Designing a minibinder against a type I restriction enzyme R protein domain

Target sequence: MKETLYDPVRRRVVVATPEEKVRQGFIHTLLKQGYPLSAIQVEYKVGRGRFDVAVLKQDGSLWLLAECKASSTAAAESQWLRTWAQLRRYAQALPPVHHWVVVWGSHVWCWKADTGQLLEALPPYPA

Starting binder sequence: MNKALQKQLDILLEEFLEDLRSKNYSKKQYKVIAGFYFTIGMMLIANAKEYAKKNGKEIPDEKMKKIKEEFMKKGKKKFKEALKKAGQ

Here is the predicted structure of the unmutated complex.
């Protein structure tokens, strides 16, 4: 029997794969920082792509888009090359988003979409 | 310098350069691409540090700092060159 987790966004039990654990850990981080649960979407479709997590502002615009990857061995490095190709295709669609996020195991990397500047922490949810 | 990490950073840089050469990106698109490049590179560096530590071969902080600095310097130079050409 596989380990499972409760996903409060999808309101259902999901299999606790390594990547799902990372996604749920990131969702938990957002909630602890005061992000409203109702603002959080999973498997969010943007153009022809799909992001693991999205956060919407109250007006429906995109506050952040995140990809979640399990931290792993040397094989994860080839996964980053595939992730680069994937994210490059999303950038070509150029969705109007304030922040891009990559979650790697327990690490969270965030940068401003308009400048490419890496941030020291996740921004607060805008009031 | 970890040779495997440097090889991966070199591959990432080549992908970045090829993308910039082969596409007619707007200035806004260049900024998004640069953000992905720097973030993925920082992820590769962090993963290499964690992998080495997990295997009992922790990389000294001074060496990691140098790797990060060189990665950022190369990327910033190439990004500026690409933006200058795009803005001609």

The target was a type I restriction enzyme R protein N-terminal domain-containing protein from a Bacteroidota bacterium. The site combined a helical stretch carrying Trp80, Trp84, Leu87, Arg88 and Ala91 with strands carrying Trp100, Val102, Trp104, Trp109 and Trp111. The 88-residue binder met it mainly through its first two helices. All structures and outcomes here were predicted by a model, and none was tested in the lab.

Each step mutated the current lead, initially the starting binder, and was compared with it. Mutations always refer to the binder.

The first step, Q29N/I40Y, underperformed in silico. In helix 2, Gln29 had hydrogen bonded to the backbone of the target's Gln92, while Ile40 lay against the target's Trp80 and Trp84. The variant could not be placed reliably. Asparagine may have been too short or tyrosine too bulky, but the pair could not be separated.

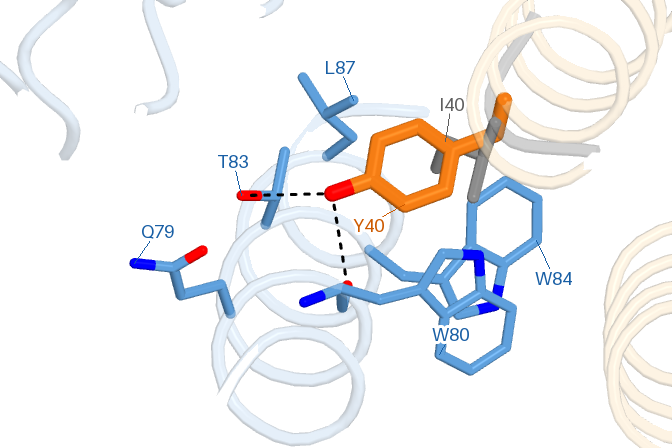
I40Y near target Trp80, Trp84 and Leu87, with the old side chain gray, the new one orange and target residues blue. Here and below, any dashes link polar atoms that lie close in one sampled model; the discussion ignores those that don't recur across predictions.

N47Y was predicted to be harmless but no improvement, and was not kept. Asn47, further along helix 2, had touched and hydrogen bonded to the target's Trp104. Tyrosine only grazed the target's Ser72, while the binder's Ala46 gained contact with His107. The hydrogen bond seemed dispensable.

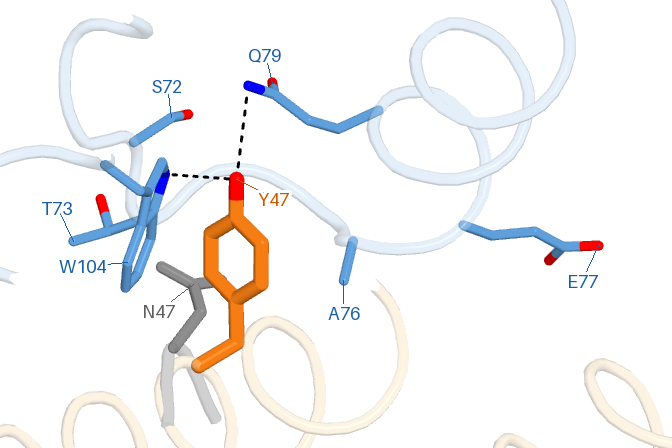
N47Y with target Ser72, Ala76 and Trp104.

With Q8I, predicted affinity fell. Gln8 in helix 1 had rested against the target's Glu77, and the mutant had no dependable binding mode. A branched hydrocarbon was plausibly a poorer neighbor for that carboxylate than an amide.

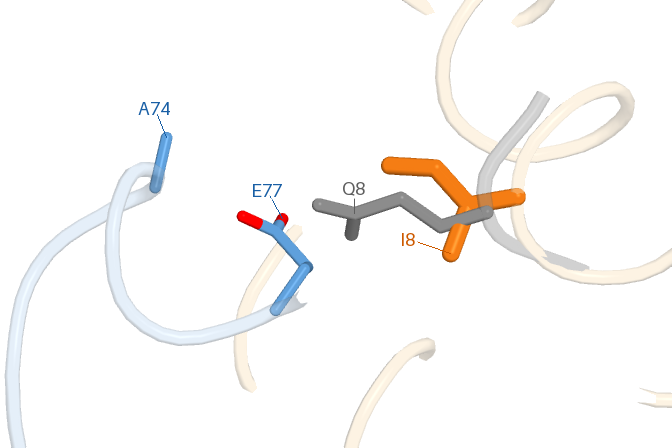
Q8I beside target Ala74 and Glu77.

F36Y/T39R was predicted to diminish binding. In helix 2, Phe36 had nestled among the target's Trp84, Leu87, Ala91, Trp100 and Trp111, and Thr39 against its Val102, Trp109 and Trp111. The model could not settle on a complex. Either a hydroxyl or a long charged side chain could have been costly in such oily surroundings.

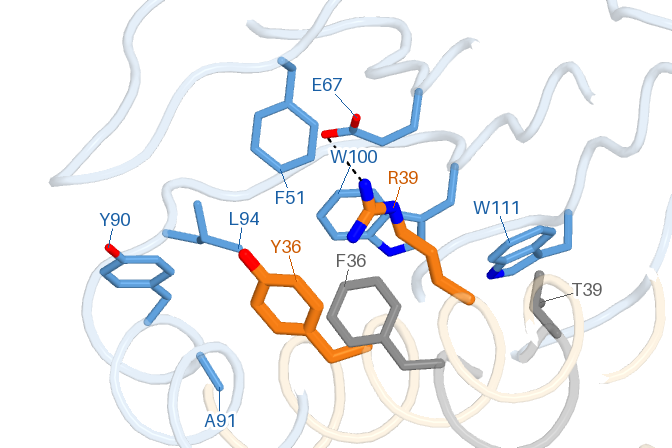
F36Y/T39R with target Tyr90, Ala91, Trp100 and Trp111.

Q8F also underperformed in silico, with an uncertain pose. Like isoleucine, phenylalanine removed the polar group beside the target's Glu77, suggesting that hydrophobic bulk did not suit this spot.

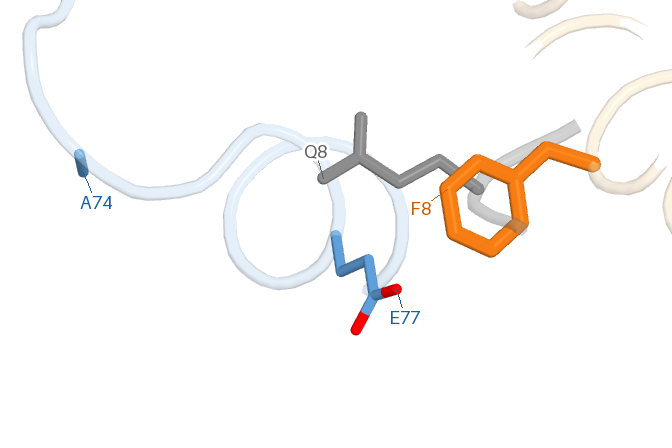
Q8F beside target Ala74 and Glu77.

L44I/N47I was predicted to bind more tightly and became the current lead. Ile44 in helix 2 stayed against the target's Trp80, as leucine had. Ile47 gave up the hydrogen bond but touched both Trp104 and Ala76 of the target. Elsewhere, the binder's Ile40 reached Thr83 and Leu87, and its Gln8 hydrogen bonded to Trp80. The helices may have seated more snugly, though neither mutation could be credited alone.

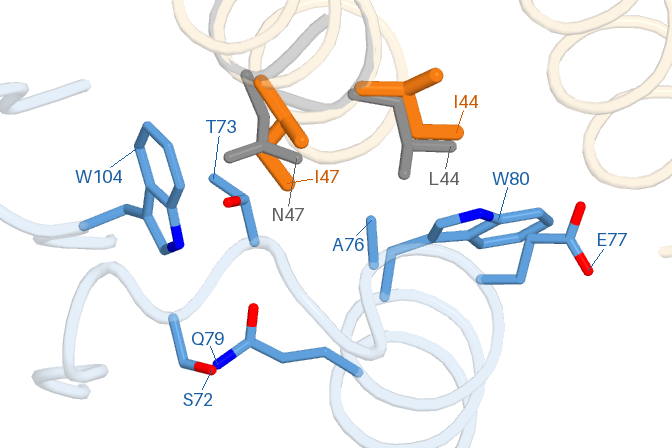
L44I/N47I with target Ala76, Trp80 and Trp104.

Predicted affinity dropped with L12I/E15D, both in helix 1. Leu12 had lain across the target's Trp80 and Trp84, whereas isoleucine made no consistent contact. Asp15 kept glutamate's contact with Trp84 and added a hydrogen bond to it, plus a salt bridge to the target's Arg88. However, the binder's Gln8 and Ile11 lost their interactions with Trp80, so the polar gains perhaps failed to repay a looser helix.

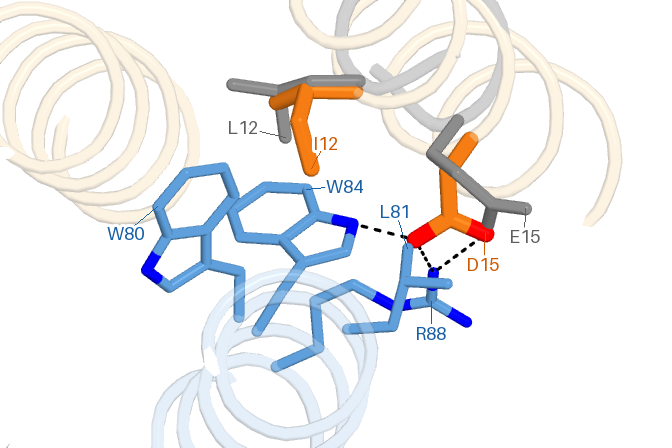
L12I/E15D with target Trp80, Trp84 and Arg88.

F36K was predicted to be severely harmful, and no credible complex emerged. It replaced the ring enclosed by the target's Trp84, Leu87, Ala91, Trp100 and Trp111 with a flexible, charged chain. Lysine would probably have filled that space poorly and paid heavily to shed its water.

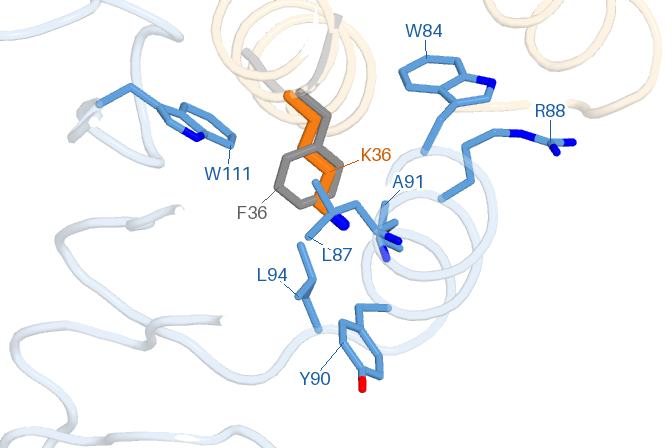
F36K laid onto the earlier design's pose, with target Trp84, Leu87, Ala91 and Trp111.

E15P was predicted to bind more weakly. Proline still touched the target's Trp84, but the binder's Gln8 lost Glu77 and Trp80, and its Ile11 also left Trp80. Lacking a backbone NH, proline may have bent helix 1 away from the target.

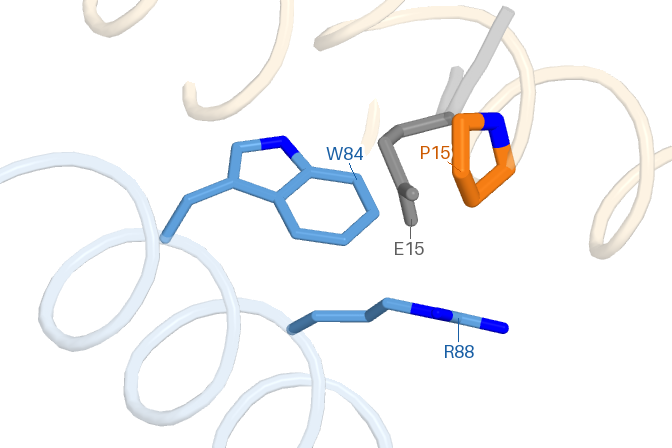
E15P with target Trp84 and Arg88.

Q8T/G35W underperformed the current lead in silico. Thr8 still touched the target's Trp80 but lost glutamine's hydrogen bond and its contact with Glu77. In helix 2, Gly35 had only skimmed the target's Trp111 and Gly116, while tryptophan leaned on the loop at Thr115 and Gly116. Some contacts appeared elsewhere, but the binder's Thr39, Ile40 and Met42 lost Val102, Trp84 and Trp109, respectively. The large ring may have shifted helix 2, or the shorter residue 8 may have been responsible.

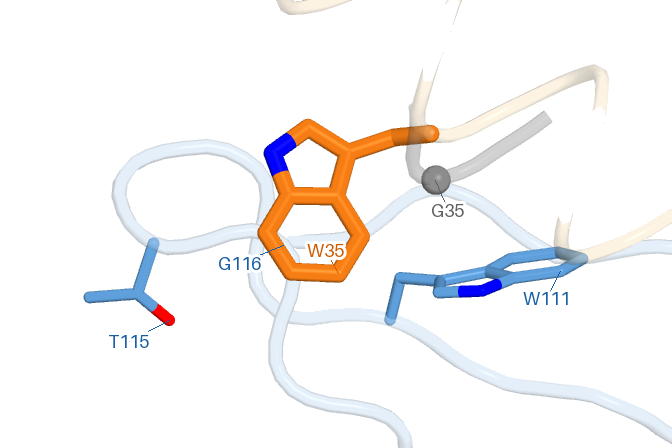
G35W with target Trp111, Thr115 and Gly116.

T39E made predicted affinity fall sharply and left the binding mode unresolved. Threonine had fitted against the target's Val102, Trp109 and Trp111. Together with the earlier arginine variant, this suggested that the strand surface had little tolerance for a long, charged side chain.

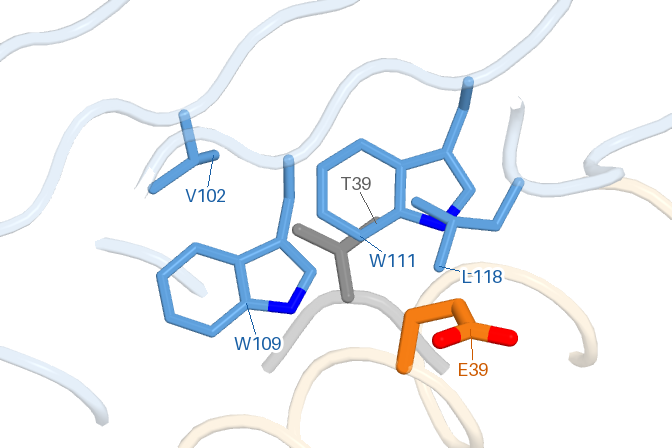
T39E with target Val102, Trp109 and Trp111.

I47A left predicted binding about the same, and isoleucine was retained. Alanine still touched the target's Trp104 but not Ala76, and the binder's Met43 lost Thr83. Isoleucine's extra bulk was apparently not essential.

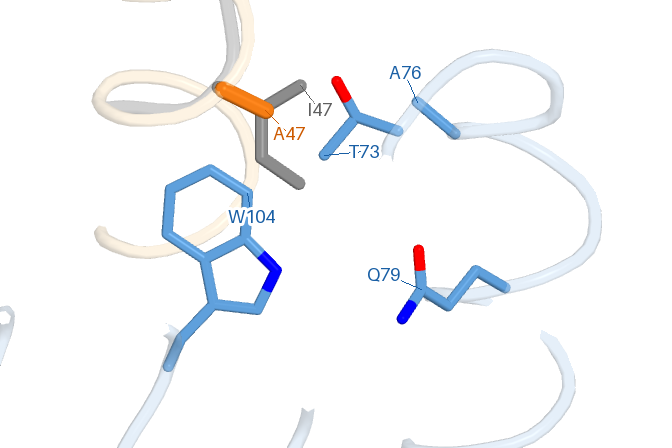
I47A with target Ala76 and Trp104.

I47V/Y51L was predicted to weaken binding. Valine kept neither of isoleucine's target partners, Ala76 and Trp104, and residue 51, also in helix 2, had no lasting contact before or after. The binder's Ile40, Met43 and Glu50 lost Trp84, Thr83 and Trp104, respectively. Since alanine had been tolerated at 47, smaller size alone did not explain the result.

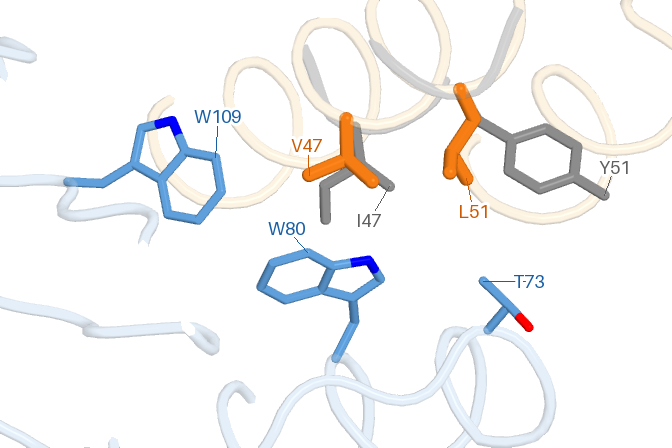
I47V/Y51L, with the old binder laid onto the new pose, near target Thr73, Trp80 and Trp109.

I44E underperformed by a wide margin in silico, with no trustworthy pose. Leucine and isoleucine had both covered the target's Trp80, and a carboxylate was probably a poor substitute against that largely nonpolar ring.

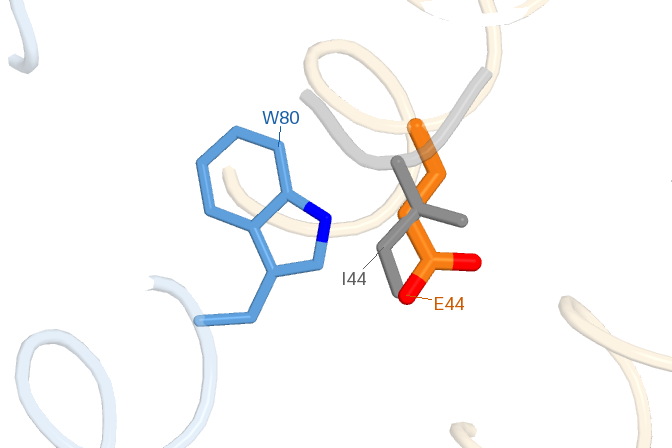
I44E beside target Trp80.

K31I was predicted to boost binding and was carried forward. Lys31 in helix 2 had touched the target's loop residues Asp114 and Thr115, while isoleucine touched only Thr115. A compact nonpolar group may have suited threonine's methyl, but the contacts alone did not explain the gain.

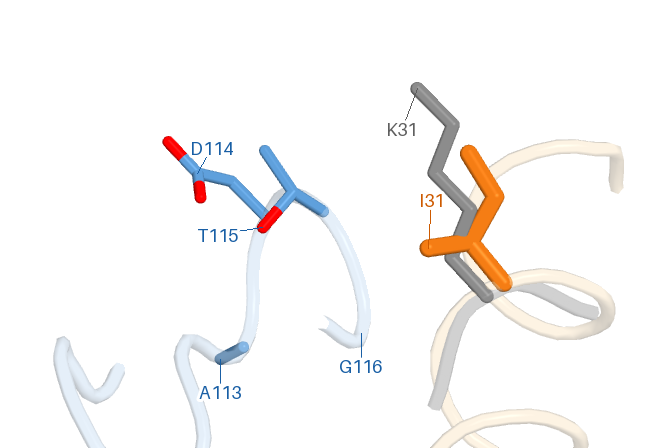
K31I with target Asp114 and Thr115.

Y25R/Q29D was predicted to diminish binding greatly. Tyr25, in the loop before helix 2, had only brushed the target's Gln92, and Gln29 had hydrogen bonded to the backbone of the target's Ala91. The variant found no convincing placement. Aspartate could not normally donate such a bond, and arginine might have been repelled by the target's Arg88, so either could have contributed.

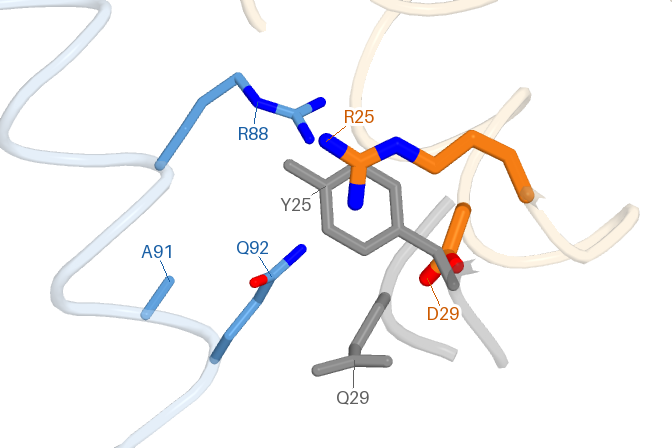
Y25R/Q29D with target Arg88, Ala91 and Gln92.

V32A outperformed the current lead in silico and replaced it. Alanine touched the target's Leu94 just as valine had, and the binder's Phe16 lost contact with Trp84. No new contact accounted for the gain, although alanine's stronger helix preference might have steadied helix 2.

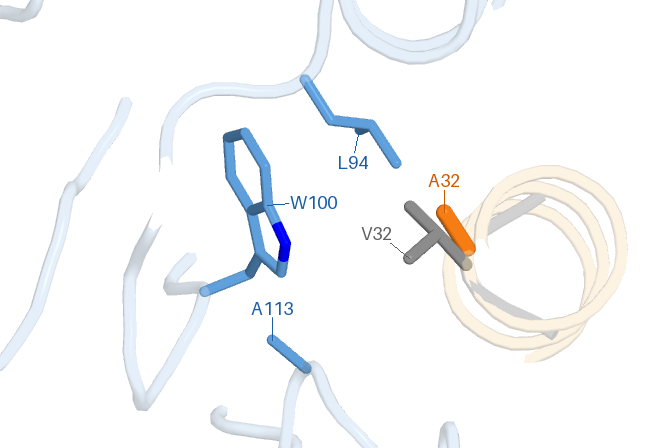
V32A with target Leu94, Trp100 and Ala113.

The best design overall carried K31I/V32A/L44I/N47I. It was predicted to bind far more tightly than the start, with a confidently modelled interface.

Final binder sequence: MNKALQKQLDILLEEFLEDLRSKNYSKKQYIAIAGFYFTIGMMIIAIAKEYAKKNGKEIPDEKMKKIKEEFMKKGKKKFKEALKKAGQ

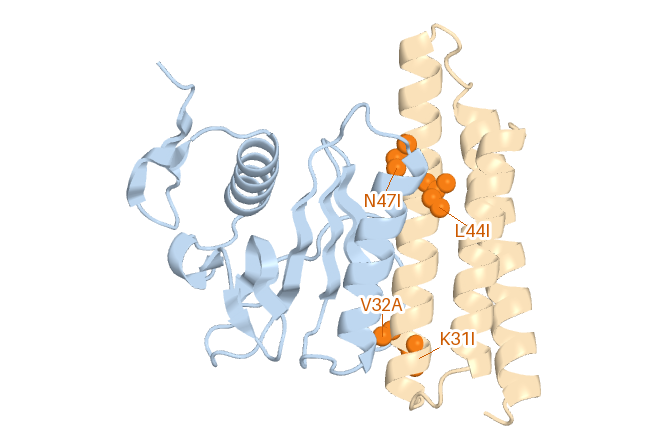
The final complex, with the target pale blue, the binder pale orange and side chains that differ from the start as orange spheres.

For this target, the predictions favored an uncharged face on helix 2 laid across the tryptophans. Its center was the binder's Phe36, in the hydrophobic pocket between Trp84 and Trp111, with compact Thr39 against the strands and aliphatic Ile40 and Ile44 against Trp80. Met42 and Met43 extended the cover over Trp109, though neither was varied. Nearer the edges, the predictions favored isoleucine at 31 and alanine at 32, while isoleucine and alanine did about equally well at 47.

Around that core, they favored keeping the binder's Leu12 on Trp80 and Trp84, and glutamines at 8 and 29, which hydrogen bonded to Trp80 and the Ala91 backbone. Support for 12, 29 and 40 came only from paired mutations. The binder's Asp19 and Glu50, both untested, supplied a salt bridge to Arg88 and a hydrogen bond to His107. The predictions argued against large hydrophobic residues at 8, proline at 15 and, most strongly, charge at 36, 39 or 44.